Target, a Myb-like domain-containing protein from Methylobacterium: MTQRGPLYTPEELERAVLMKAKGMRWKEVAEALGRPVESLKMTVSRYRRGFVSTTRLRWREERALIEREVWAGKRPCQIAREQGWNPTNLSDRMIRMGLDLEVRNEIYDHIKRAA

Starting design, a 68-residue minibinder: MENLSKEEKELVKQVIRNQAEDNFVAFSLKMGVKIAKELGLEAQKVYELRQEALPEFMKLVDELLSKA

Folding the sequences together gives this model.
């Protein structure tokens, strides 16, 4: 039995869907995403059949939690520790949701002034 | 450019909808922080306005997608 590779994120599967819709070949899509071609094809096929909706719901809930915790003044290390998340994965995710270091520092400074 | 099947078209629409939501959340957060900094709006008010605006933005996205 082959071991399962890293979990696919909804974002990268959705990106793969758009690349294929533009006419890219599967090998090119897999290279762009850093995924094995056959694993990617199988996972996108499942996504096309609508079987990934629960992952997307969880993704939205986690995004809301992260945003709320940052506005409450919590730092990424504290959030990751409390949720049991990998700190590097959290940091990468924050950047994609608009919470890069510069934005977070402005939020934290804003909170201190309002307090 | 190839014609997409009905199923492929609906999948692309769902993907675009999800991407629009993610982009709005990220963009509105960055804009809200800048507005709070430059114009003194409170952090809680920024959050509330963004939460109110998201469903209105998604209505526009859904309207555009319904015409494709």

The site was mostly helical. The binder's first helix ran from a hydrophobic patch at target V17, L18 and A21, past the basic cluster of R56, R60 and R63, to the G98–D100 loop. Its second helix lay against target E67 and W71. All structures and binding changes here came from computational prediction, and none was measured.

The first candidate combined R50H and Q51A, and next to the parent sequence (the best design so far), it was predicted to bind equally well. Binder R50 had formed a salt bridge with target E67, whereas H50 had no stable partner, and position 51 had none in either form. Binder Y47 gained a hydrogen bond to target E67 and contact with W71, which may have compensated. Neither mutation was kept.

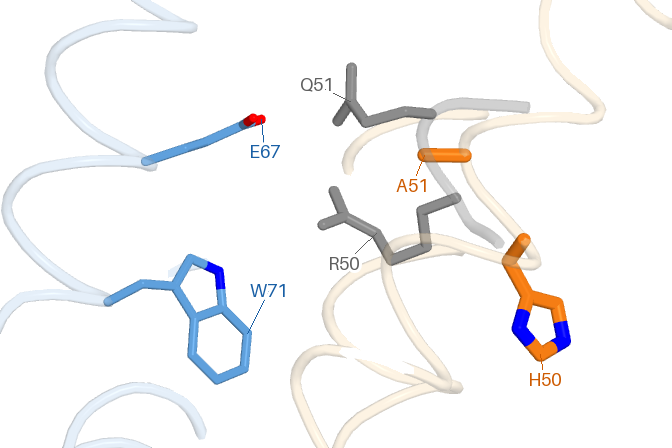
R50H and Q51A near target E67 and W71, with old side chains in gray, new ones in orange and target residues in blue. Each close-up shows one of several predicted models, with close polar atoms joined by dashes; the description keeps to bonds found in a majority of the models.

For the candidate with E21G and E42F, the modelled interface bound worse. Binder E21 had paired with target R60 and R63, while loop residue E42 only grazed target H110. The variant could not be placed reliably and was dropped. Glycine removes the charge and tends to loosen a helix, making E21G the likelier cause, though it was not tested alone.

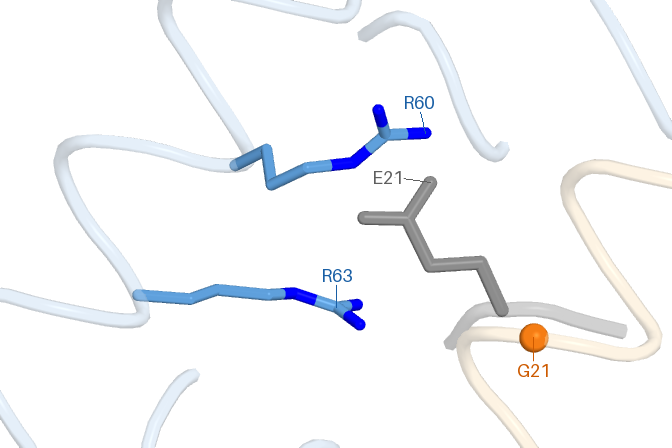
E21G beside target R60 and R63.

V15I left the binder sticking to the target just as before in the prediction. Both side chains rested on target E14, V17 and L18, so the extra methylene found no new partner. Valine stayed.

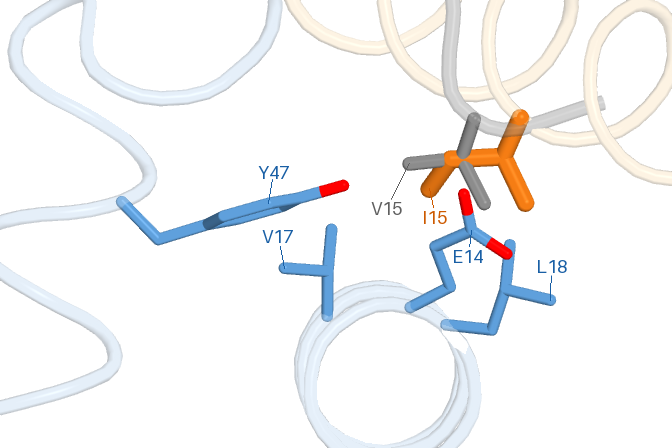
V15I with target E14, V17, L18 and Y47.

Predicted binding after Q19P was far weaker. Binder Q19 had only brushed target L18, so there was little direct contact to lose, and the variant had no dependable pose. Proline lacks the backbone NH needed for helical hydrogen bonding and probably disrupted the first helix. It was discarded.

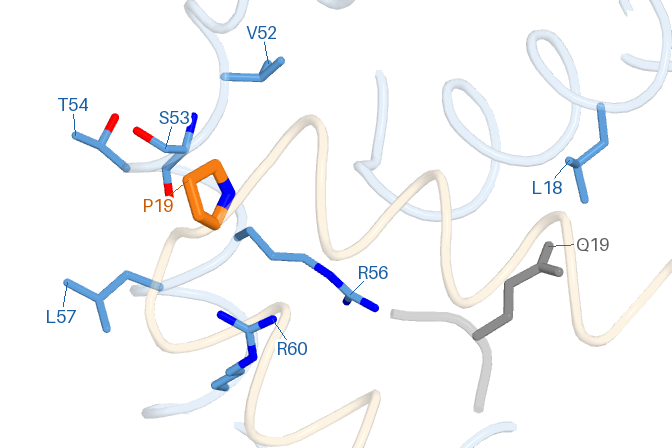
Q19P laid onto the earlier design's pose, near target L18, R56 and R60.

The candidate with Q19L and A26K outperformed the parent sequence in computed binding. Where glutamine had hardly reached the target, L19 lay against its E11, E14 and L18. Binder K26 kept alanine's contact with target M97 and extended to G98. On the second helix, binder A43 gained contact with target H110, and binder V46 and Y47 with target W71. Broader packing plausibly explained the gain, though neither mutation could be credited alone. This became the parent sequence.

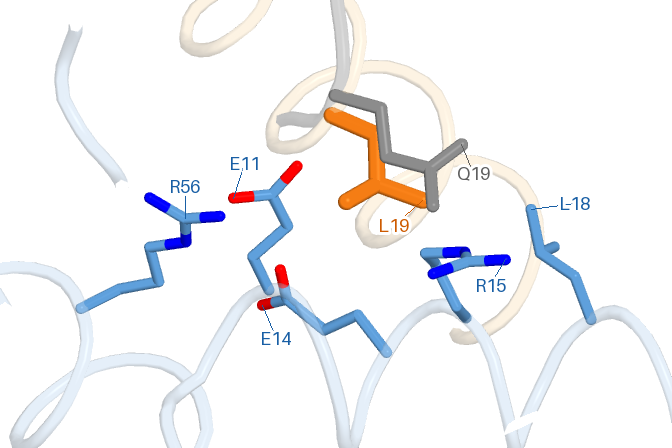
Q19L among target E11, E14, R15 and L18.

For this new parent, V15I was predicted to be binding-neutral. Isoleucine again touched target E14, V17 and L18. Binder V12 gained contact with target L18 while binder L19 lost its contacts with target E14 and L18, suggesting that packing was merely redistributed. The mutation was not kept.

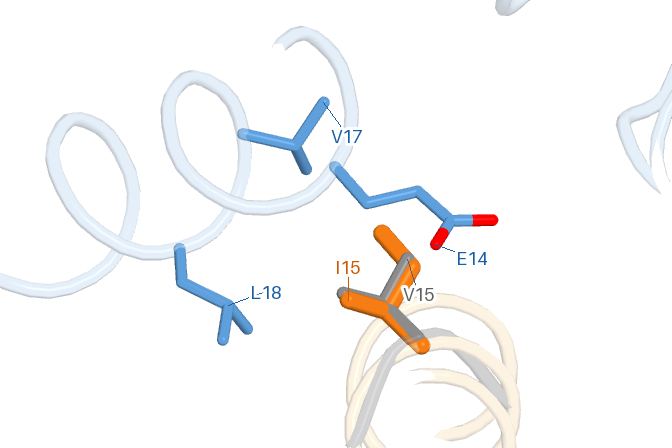
V15I against target E14, V17 and L18.

Next to the parent sequence, the L29N candidate was predicted to bind better. Leucine had sat among target W71, G98, L99 and V103. Asparagine still touched G98 and L99, and it added hydrogen bonds to target E67, W71 and the backbone of M97. Although this pocket looked greasy, it held polar groups that an amide could satisfy and leucine could not, which probably accounted for the gain. L29N was carried forward.

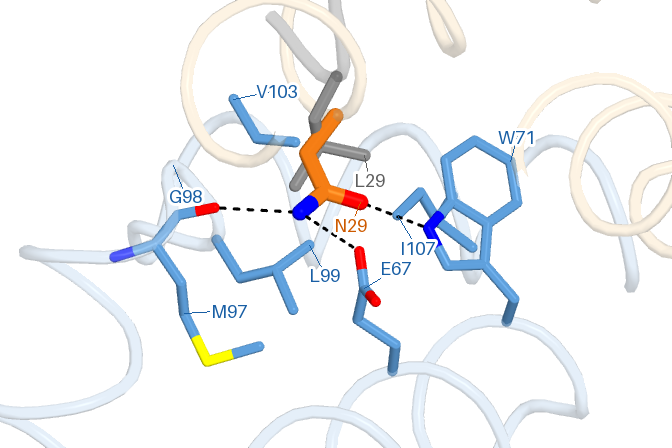
L29N surrounded by target E67, W71, M97, G98 and L99.

For the N18K candidate, the modelled interface bound no differently. Binder N18 had hydrogen-bonded to target E14 and R60. Lysine exchanged those bonds for a salt bridge with E14, stayed against target R56 and reached F51. The trade appeared to be even, and N18 was retained.

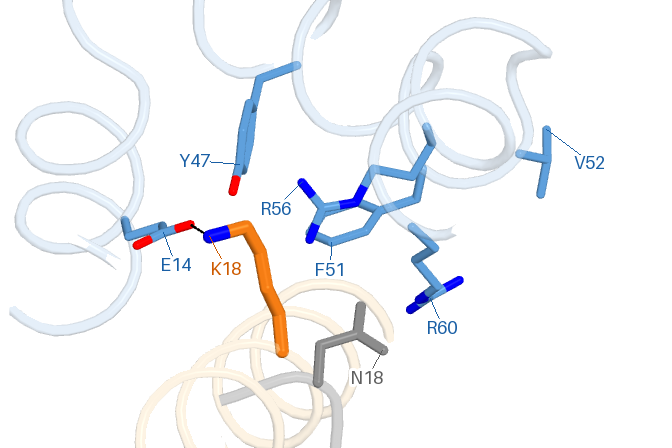
N18K with target E14, F51, R56 and R60.

With M1V, the binder was expected to stick just as before. Its N-terminal methionine had only skimmed target A21, and valine made similarly faint contact with target A21, K22 and G23. This peripheral side chain seemed to matter little, and the parent sequence stood.

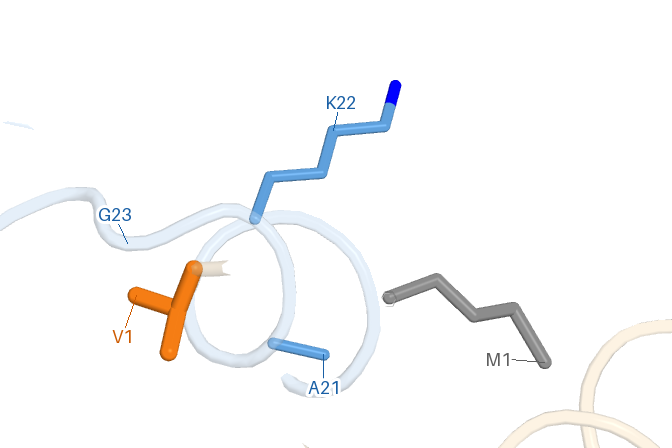
M1V near target A21, K22 and G23, with the old binder laid onto the new pose.

Computed binding after V15I, now alongside N29, was the same. The side chain still met target E14, V17 and L18. Binder V12 picked up target L18 as binder L19 lost target E14, and valine was again retained.

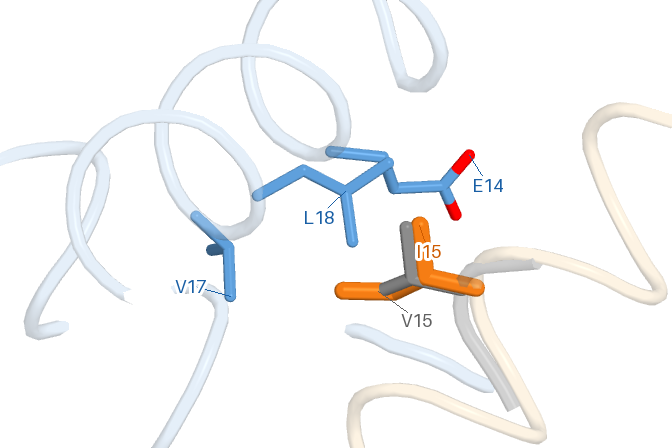
V15I facing target E14, V17 and L18.

The candidate with E21D and Y47F matched the parent sequence in predicted binding. The shorter D21 preserved the salt bridges to target R60 and R63 but no longer packed against them. Binder F47, like tyrosine, lay on target E67, R68 and W71. The charge and the ring apparently sufficed, even with some packing lost at binder L19 and K26. Neither mutation was adopted.

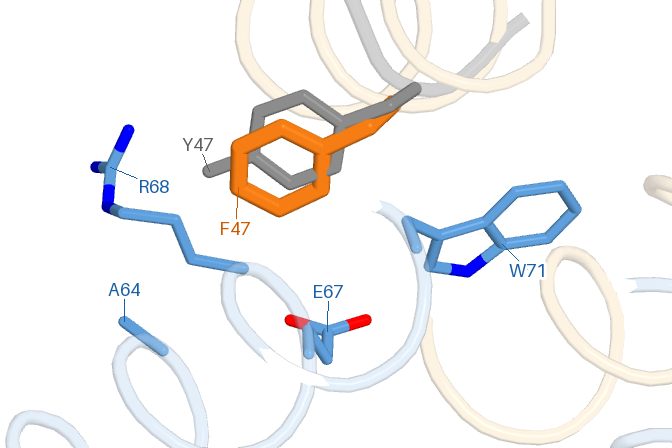
Y47F beside target A64, E67, R68 and W71.

K30V was binding-neutral in the prediction. Valine kept lysine's contact with target G98 but gave up its salt bridge to D100. That ion pair seemed dispensable, as surface ion pairs often are, although the parent sequence kept K30.

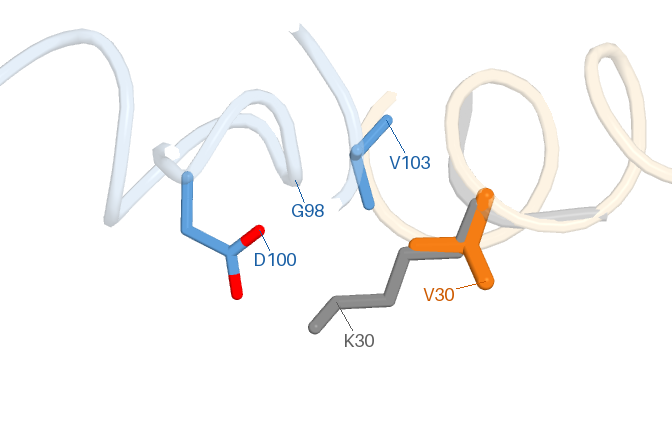
K30V near target G98, D100 and V103.

Compared with the parent sequence, the candidate with L19R and R50M was predicted to bind better. Binder R19 touched only target L18, giving up leucine's contacts with E11 and E14. Position 50 traded its salt bridge with target E67 for methionine packing against W71, and binder E21 gained a salt bridge to target R56. Methionine suits an aromatic surface, and arginine may have suited its acidic surroundings, but their contributions were not separated. Both were carried forward.

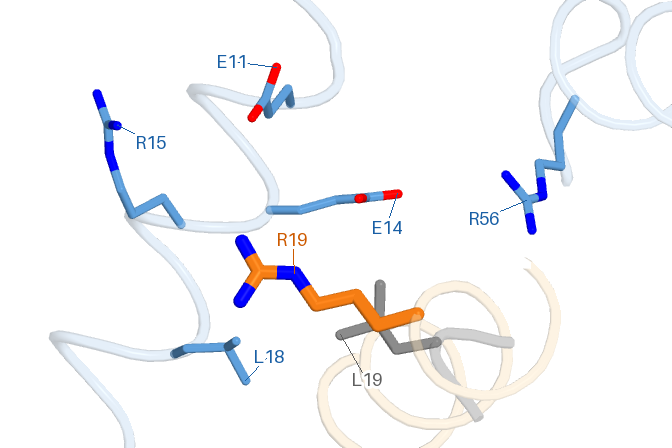
L19R among target E11, E14, L18 and R56.

With A36N and Y47L, the modelled interface bound worse. Position 36 still touched target H110, and position 47 still touched target E67, R68 and W71, so the direct contacts did not explain the decline. Leucine may have fitted less well than an aromatic ring, and asparagine favors helices less than alanine does. Binder E21 also lost its bridge to target R56. The pair was dropped.

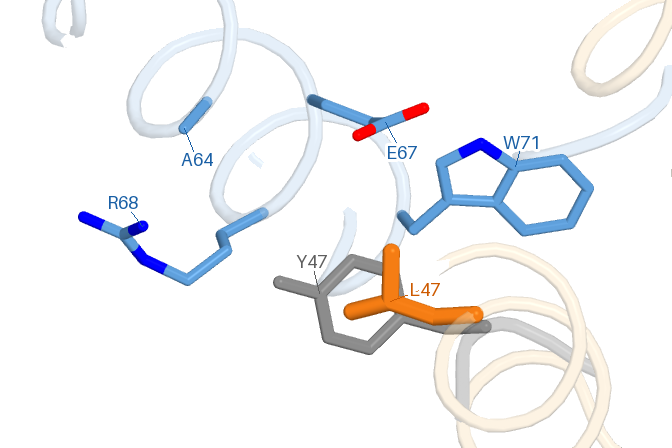
Y47L beside target A64, E67, R68 and W71.

Together, K26P and N29S made the binder stick far less tightly in the prediction, and no reliable placement emerged. Binder K26 had covered target M97 and G98, while N29 had bonded to target E67, W71 and the M97 backbone. Proline probably distorted the helix, and serine may have been too short to maintain that network. Neither was kept.

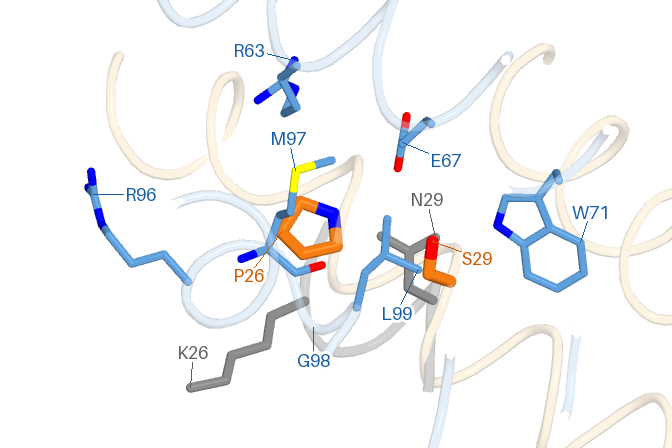
K26P and N29S laid onto the earlier design's pose, near target E67, W71, M97 and G98.

Predicted binding after N18D and K26T was far weaker. Binder D18 formed a salt bridge with target R56, but it lost asparagine's hydrogen bond to R60 and brought negative charge close to E14. Binder T26 stayed on target M97 and bonded to the R96 backbone, yet no longer reached G98. Binder N29 also lost its bond to target W71. Repulsion and a disturbed pocket could both have contributed, and the candidate was discarded.

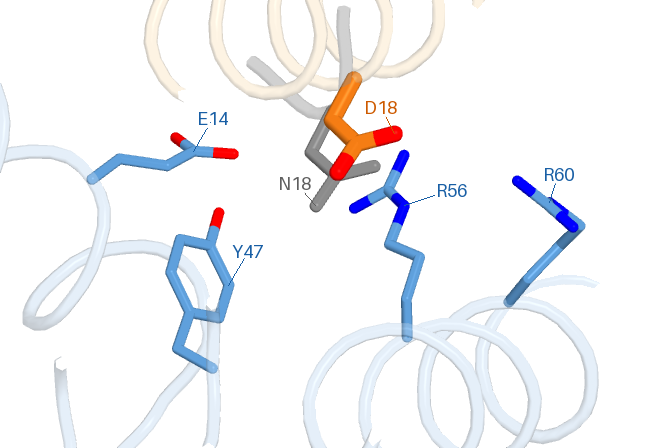
N18D with target E14, Y47, R56 and R60.

The candidate pairing N18D with K26M greatly underperformed the parent sequence in computed binding. Methionine preserved lysine's contacts with target M97 and G98, while binder D18 again bridged to target R56 and lost R60. The bond from binder N29 to target W71 disappeared again. The shared N18D was the natural suspect, but both candidates also removed the charge of K26. Losing the R60 bond seemed insufficient by itself, since N18K had done so without a predicted cost. The parent sequence stood.

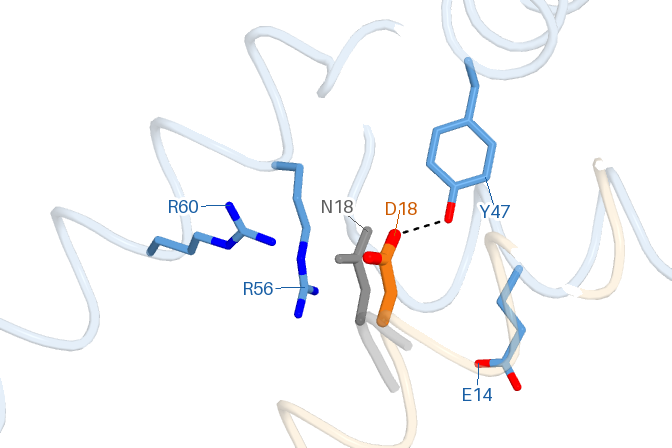
N18D near target E14, R56 and R60.

For this binder, Q14T with A43E was predicted to hinder binding severely. Binder Q14 had only grazed target R60, and T14 had no lasting contact. Binder A43 had nestled against target W71 and I111. Glutamate instead hydrogen-bonded to target H110 and paired with R113, but sat near the like-charged E106. The bonds from binder N18 to target R60 and from binder N29 to target W71 were lost. The larger, charged side chain may have shifted the binder, though it was not tested alone. Both mutations were rejected.

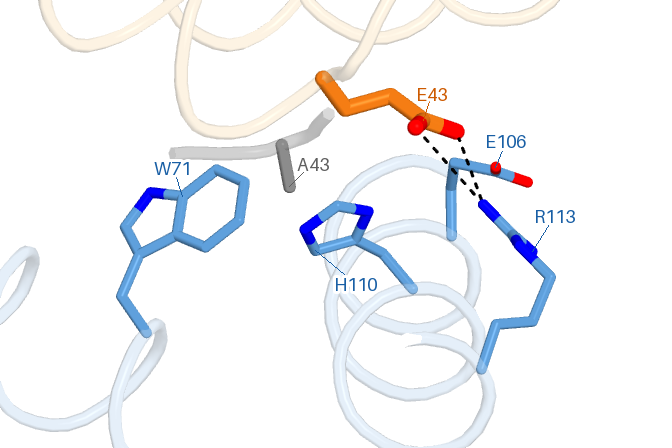
A43E near target W71, E106, H110 and R113, with the old binder laid onto the new pose.

The best design overall carried Q19R, A26K, L29N and R50M relative to the start. It was predicted to bind far better than the starting design, with a confidently modelled interface.

Final sequence: MENLSKEEKELVKQVIRNRAEDNFVKFSNKMGVKIAKELGLEAQKVYELMQEALPEFMKLVDELLSKA

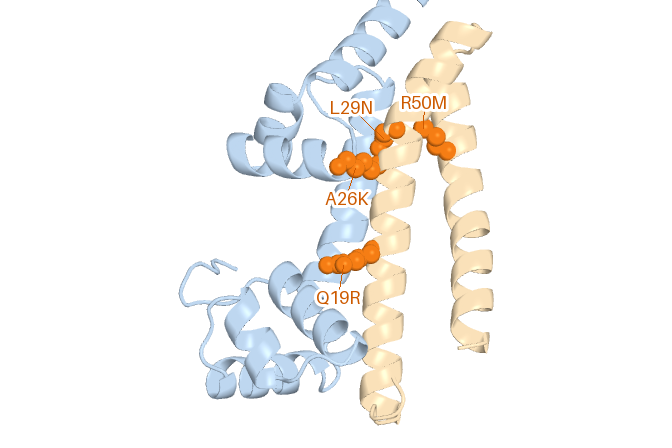
The whole final complex, with the target in pale blue, the binder in pale orange and side chains that differ from the start as orange spheres.

Against this target, the predictions favored an amide at binder position 29, bonding to target E67, W71 and the M97 backbone, which was the only gain traced to a single mutation. Around target W71 they favored nonpolar packing from a small A43, V46, an aromatic residue at 47 and M50 on the binder. The target's arginine cluster was met by binder D22 and an acid of either length at 21, with asparagine or lysine accepted at 18. Valine or isoleucine at binder 15 covered target V17 and L18. Long side chains at binder 19 and lysine at 26 accompanied gains, though only in paired mutations.

The predictions disfavored proline within the first helix. On the less certain evidence of paired mutations, they also argued against glycine at binder 21, new acids at 18 or 43, and combining asparagine at 36 with loss of the ring at 47.